Editing a nanobody against Endoribonuclease L-PSP

The target is Endoribonuclease L-PSP from Pseudomonadota.

Target sequence: MNTIPLPQGNYRPAKRHADIIYTAGMTPRREGVLIQHGPVANDVPLSEYREAVMLACANAIAAAHSLLMPDEIVADVLSMTVFIASRSDFTAHAQLADYASDYLLERYGSAGIGARAAVGVISLPGSSPVEIQLVVAAGKASP

Starting nanobody, numbered sequentially along the chain: EVQLVESGGGVVQPGGSLRLSCVASRITVRIRLMAWYRQTPGNQRDWLATIFTSGSIDYADSVKGRFTVSRDNAKNTVYLQMNSLRPEDTALYYCRDSSRNYWGQGTLVTVSS

All structures and binding effects described here are computed rather than measured, and they may be mistaken.

Under I31F, the interface with the target is predicted to become weaker. Ile31, in the binder's CDR1 loop, only grazes target Ile35, and with phenylalanine there the binder has no reliable modelled position. So slight a contact does little to explain the loss, though the rigid aromatic ring may be hard to accommodate. The starting design remains the parent sequence, on which further edits are made.

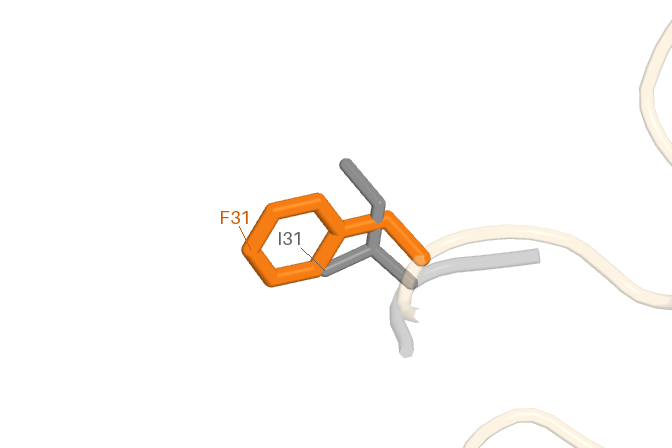
Close-up of I31F, with the old side chain gray and the new one orange; target residues, blue in these close-ups, are here too distant to be drawn. Throughout, dashed lines are the polar contacts of just the one model drawn; the text counts only contacts that most of the models share.

If the binder is given T53N and R96I, it is expected to bind the target worse. Thr53 in CDR2 hydrogen-bonds to target Arg30 and Glu51, while Arg96 in CDR3 forms a salt bridge with target Glu48. The variant cannot be placed with confidence. Asparagine changes the hydrogen-bonding geometry and isoleucine removes a charge, so either edit could be responsible, and neither is kept.

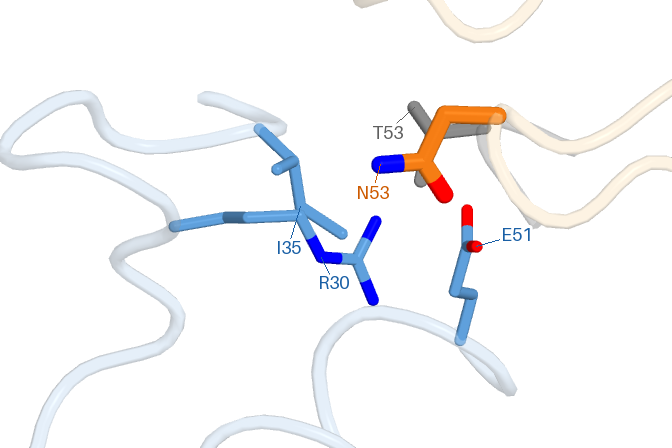
T53N laid onto the parent's pose, beside target Arg30, Ile35 and Glu51.

For D58T with S99V, the prediction is that binding goes down. Binder Asp58 pairs with the positive charge of target Arg50, and binder Ser99 hydrogen-bonds to the backbone of target Ile35. Threonine lacks the charge and valine lacks the hydroxyl, and no dependable complex emerges. The two effects cannot be separated, and the parent sequence stands.

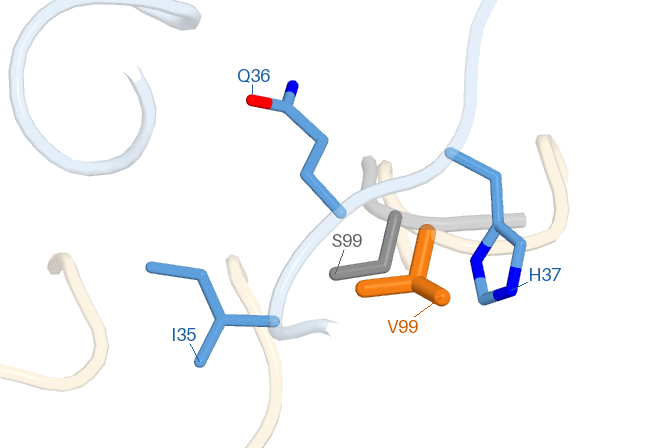
S99V laid onto the parent's pose, beside target Ile35, Gln36 and His37.

With D58P applied, predicted binding to the target is reduced. The variant's placement is uncertain, but proline cannot make the salt bridge that binder Asp58 makes with target Arg50. It also restricts the backbone, so the cost may come from lost charge, altered shape or both. Asp58 stays.

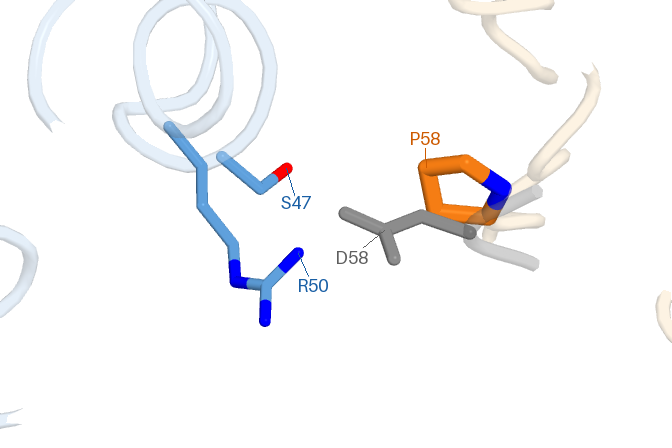
D58P with target Ser47 and Arg50.

Under S54I, the modelled interface becomes stronger. Ser54 in CDR2 hydrogen-bonds to target Glu51 through its backbone, a bond that does not require the serine side chain. Isoleucine preserves it and also rests against Glu51. Even a charged glutamate has methylene groups for a nonpolar neighbour to cover, and this added packing probably accounts for the gain. S54I enters the parent sequence.

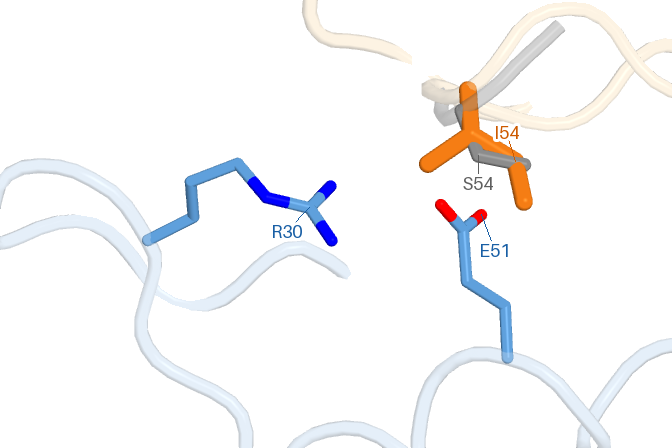
S54I with target Arg30 and Glu51.

Given S99L, the binder is predicted to bind the target far worse. In the parent sequence, Ser99 hydrogen-bonds to the backbone of target Ile35, and its own backbone bonds to target His37. With leucine, no convincing arrangement is found. A larger side chain without a hydroxyl plausibly disrupts this close approach of the two chains, and the edit is dropped.

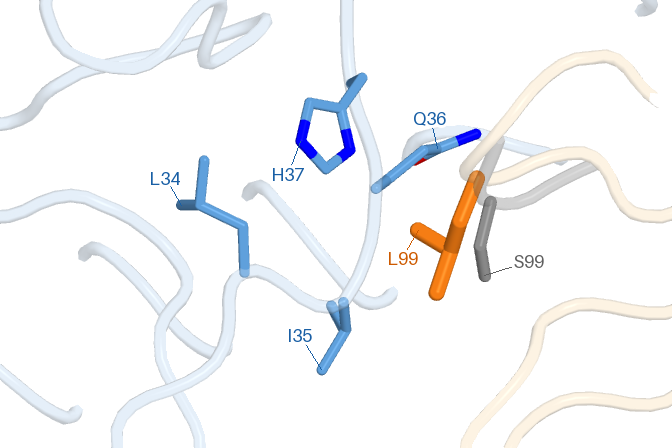
S99L laid onto the parent's pose, beside target Leu34, Ile35, Gln36 and His37.

The forecast for I54V with S98Y is that binding falls sharply. Valine shortens the binder side chain that lies against target Glu51, while tyrosine puts a large ring where binder Ser98 hydrogen-bonds to target Glu48. The variant has no trustworthy pose. Tyrosine is the more drastic change chemically, but the loss cannot be assigned to one edit, and both are discarded.

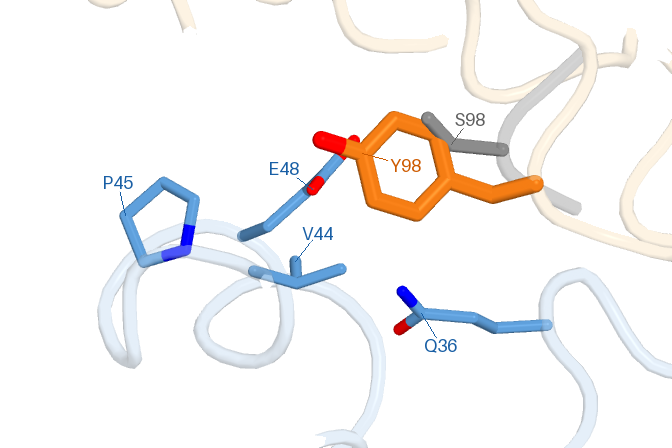
S98Y laid onto the parent's pose, beside target Gln36, Val44, Pro45 and Glu48.

With L33V applied, computed binding is greatly enhanced. Leu33 in CDR1 packs against target Ile35. Valine keeps that contact, adds one with target Gln36, and makes a hydrogen bond from backbone to backbone with Ile35. The shorter, beta-branched residue favors an extended conformation and may let CDR1 lie closer along the target loop.

The change reaches its neighbours. Binder Ile31 now touches target Val33, and binder Arg32 hydrogen-bonds to target His37 and the backbone of target Leu34. In exchange, binder Asp58 loses a hydrogen bond to target Ser47, and binder Ser99 loses its bonds to the target backbone at Ile35 and His37. The CDR1 gains appear to outweigh these losses, and L33V joins the parent sequence.

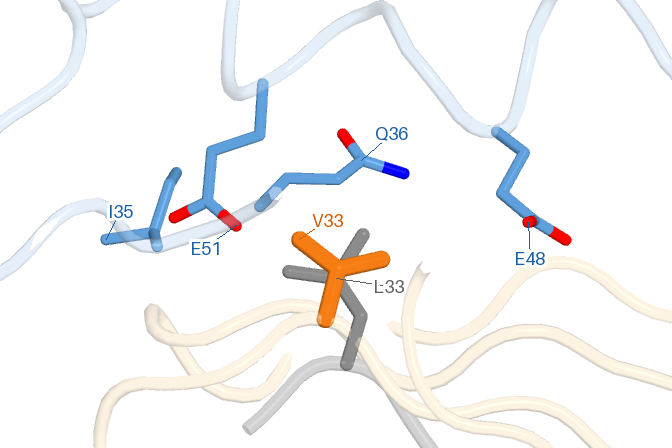
L33V with target Ile35, Gln36, Glu48 and Glu51.

Under R32D, the interface is expected to become much weaker. Binder Arg32 lies against target Ile35 while hydrogen-bonding to target His37 and the Leu34 backbone. Aspartate is much shorter, carries the opposite charge and accepts hydrogen bonds where arginine donates them. It probably cannot replace these contacts, and the variant finds no clear position on the target. Arg32 is retained.

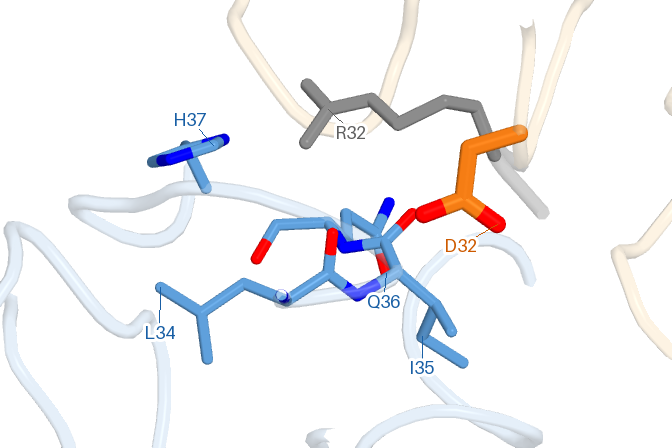
R32D laid onto the parent's pose, beside target Leu34, Ile35, Gln36 and His37.

If the binder receives F52E, it is predicted to bind far worse. Phe52 in CDR2 sits against Glu48, Arg50 and Glu51 on a target helix, whereas the variant cannot be reliably positioned. Although Arg50 offers a positive charge, the edit removes a broad packing surface and brings an acid close to two others. Both effects are likely to be unfavorable, and Phe52 stays.

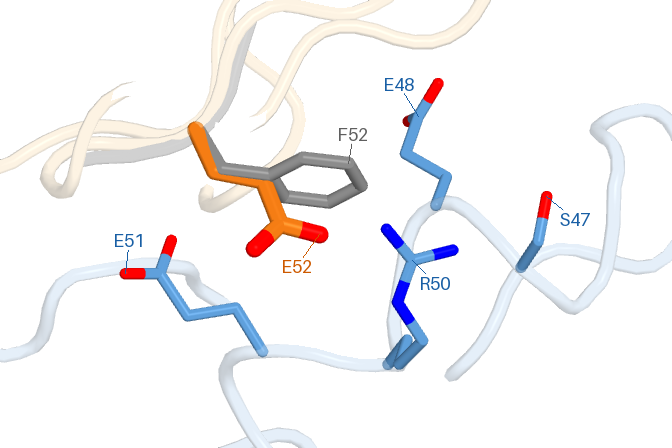
F52E laid onto the parent's pose, beside target Ser47, Glu48, Arg50 and Glu51.

For I31L, the prediction is that binding goes up. Binder Ile31 contacts target Val33, and leucine reaches target Glu31 as well. The two side chains have the same size but branch at different carbons, which suggests that the gain comes from a better fit to this target loop. I31L is carried into the parent sequence.

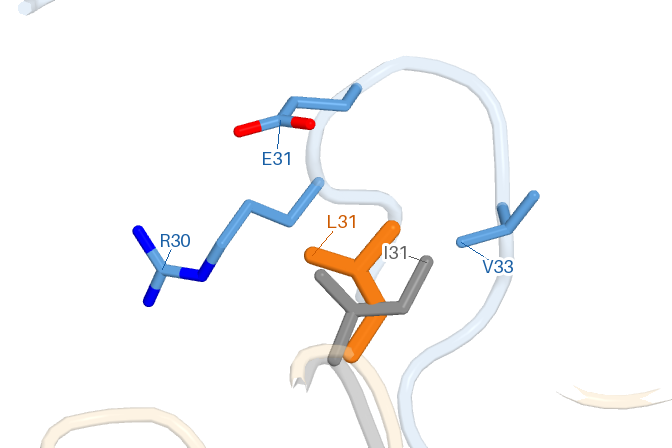
I31L with target Arg30, Glu31 and Val33.

With R96P applied, modelled binding is greatly reduced. In the present parent sequence, Arg96 only brushes target Ala41 and Val44, so its direct contacts do not explain the loss or the variant's uncertain placement. Proline removes a backbone hydrogen-bond donor at the base of CDR3 and may distort the binder itself. The edit is not kept.

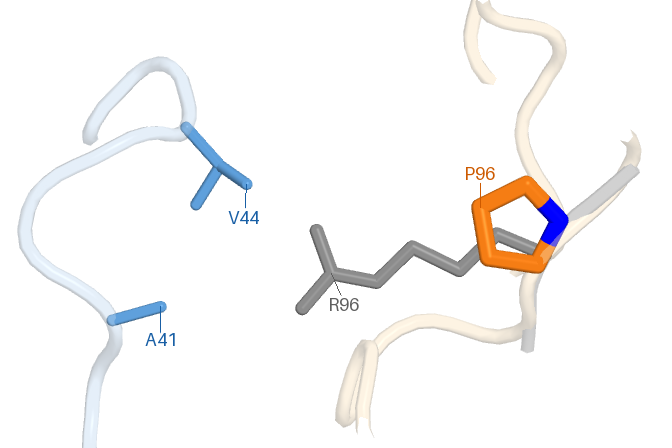
R96P laid onto the parent's pose, beside target Ala41 and Val44.

Under S56D and S99R together, the interface is predicted to become stronger. Neither binder serine has a persistent target contact at this stage. Asp56 forms a salt bridge with target Arg50, and Arg99 lies against target His37. Nearby, binder Thr50 gains packing with target Glu48, binder Ser98 shifts its packing from target Gln36 to His37, and binder Tyr37 loses contact with target Val44.

Either edit or both could supply the gain, and both enter the parent sequence. Position 99 may accept a large residue now because the serine's earlier bonds to the target backbone have already gone with L33V, although arginine also differs chemically from the valine and leucine tried before.

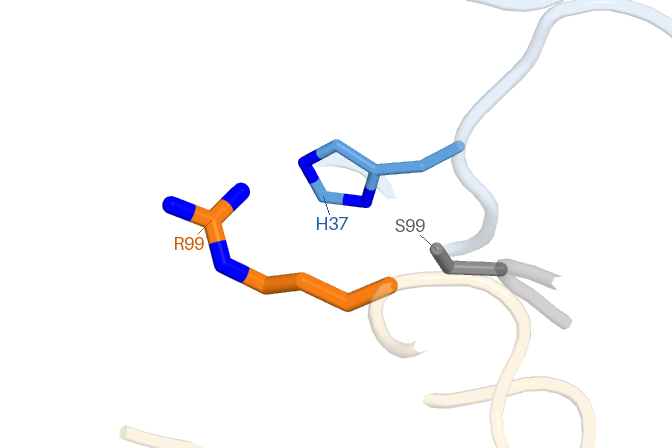
S99R with target His37.

Given F52L, the binder is expected to bind the target worse. Leucine keeps the contacts of binder Phe52 with target Arg50 and Glu51 but no longer reaches Glu48. Binder Tyr37 regains target Val44, while binder Ser98 loses its packing with target His37. Nonpolar character alone seems insufficient here, and the breadth of the ring probably matters for covering the helix. The parent sequence is unchanged.

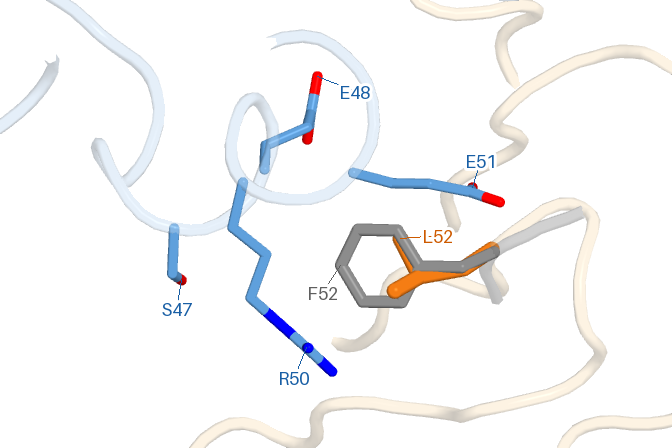
F52L with target Ser47, Glu48, Arg50 and Glu51.

The forecast for L31K is that binding drops steeply. In the current parent sequence, Leu31 nestles against target Arg30, Glu31 and Val33, and with lysine the modelled complex is unreliable. Lysine could in principle pair with Glu31, but it also brings positive charge near target Arg30 and gives up a branched nonpolar surface, which may explain the loss. Leu31 remains.

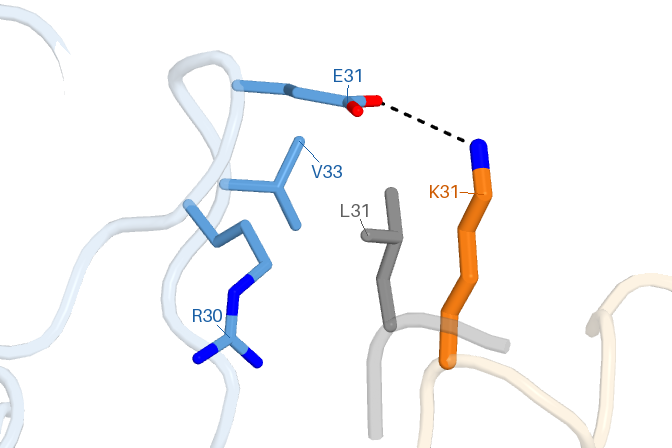
L31K with target Arg30, Glu31 and Val33.

With L31F applied, predicted binding is greatly reduced. Phenylalanine still touches target Glu31 and Val33 but lacks leucine's contact with target Arg30. That is a modest difference for so large a loss, so the contacts explain it only in part. Together with I31F, the result suggests that a flat ring fits this site less well than a branched aliphatic chain. The edit is set aside.

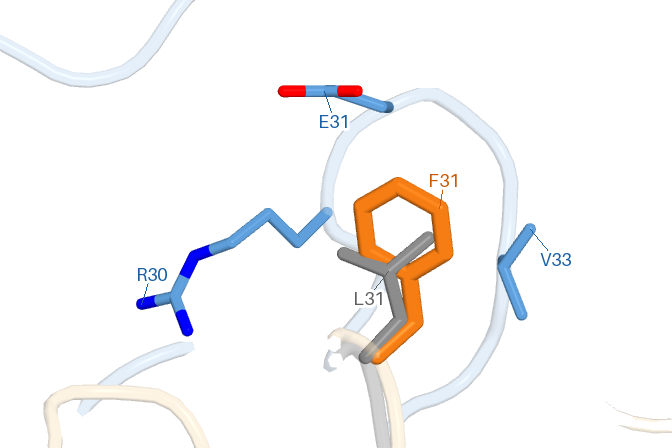
L31F with target Arg30, Glu31 and Val33.

Under T53S, the computed interface becomes weaker. Serine preserves the hydrogen bonds of binder Thr53 to target Arg30 and Glu51, along with its contact with target Ile35, but loses the packing against Glu51. The salt bridge from binder Asp56 to target Arg50 also disappears, as does the packing of binder Ser98 against target His37. Threonine's methyl group may both fill space and steady CDR2, and Thr53 is retained.

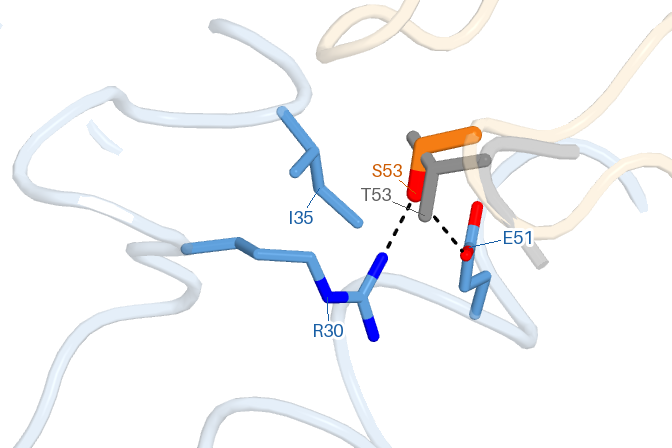
T53S with target Arg30, Ile35 and Glu51.

The best design overall carries I31L, L33V, S54I, S56D and S99R. It is predicted to bind far better than the starting nanobody, and its interface is modelled with confidence.

Final sequence: EVQLVESGGGVVQPGGSLRLSCVASRITVRLRVMAWYRQTPGNQRDWLATIFTIGDIDYADSVKGRFTVSRDNAKNTVYLQMNSLRPEDTALYYCRDSRRNYWGQGTLVTVSS

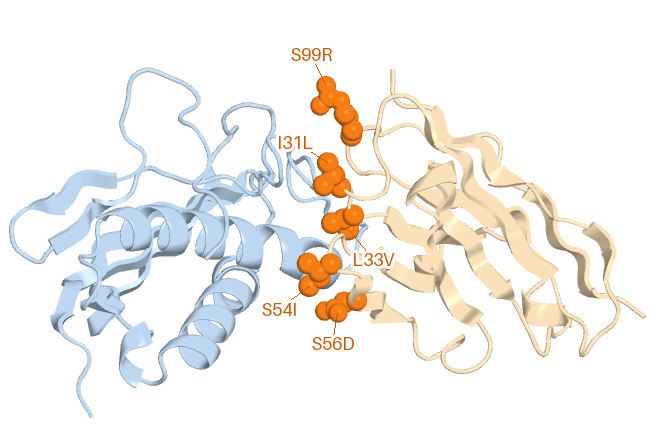
The whole final complex, with the target pale blue, the binder pale orange and the side chains that differ from the start as orange spheres.

The predictions favor a binder that engages both the target loop from Arg30 to His37 and the target helix bearing Glu48, Arg50 and Glu51. Along the loop, they favor leucine at binder position 31, the long hydrogen-bond donor arginine at 32, and a compact valine at 33, whose backbone pairs with that of target Ile35. Binder Arg30 adds a salt bridge to target Glu31, though it is never varied, and binder Ser98 and Arg99 meet target His37.

On the helix, the predictions favor an aromatic ring at binder position 52, threonine with both its hydroxyl and its methyl at 53, and nonpolar isoleucine at 54. Aspartates at 56 and 58 pair with target Arg50, although no variant isolates the value of either charge. Binder Tyr37 and Thr50 hydrogen-bond to target Glu48, and binder Trp47 rests on target Pro45, all without being tested by an edit.

The changes to avoid in the binder, by these predictions, are phenylalanine or lysine at 31, an acid at 32 or 52, trimming 52 to leucine or 53 to serine, and proline at 58 or 96. Leucine at 99 is also disfavored while the serine there bonds to the target backbone, so each position is best judged by its contacts in the current parent sequence.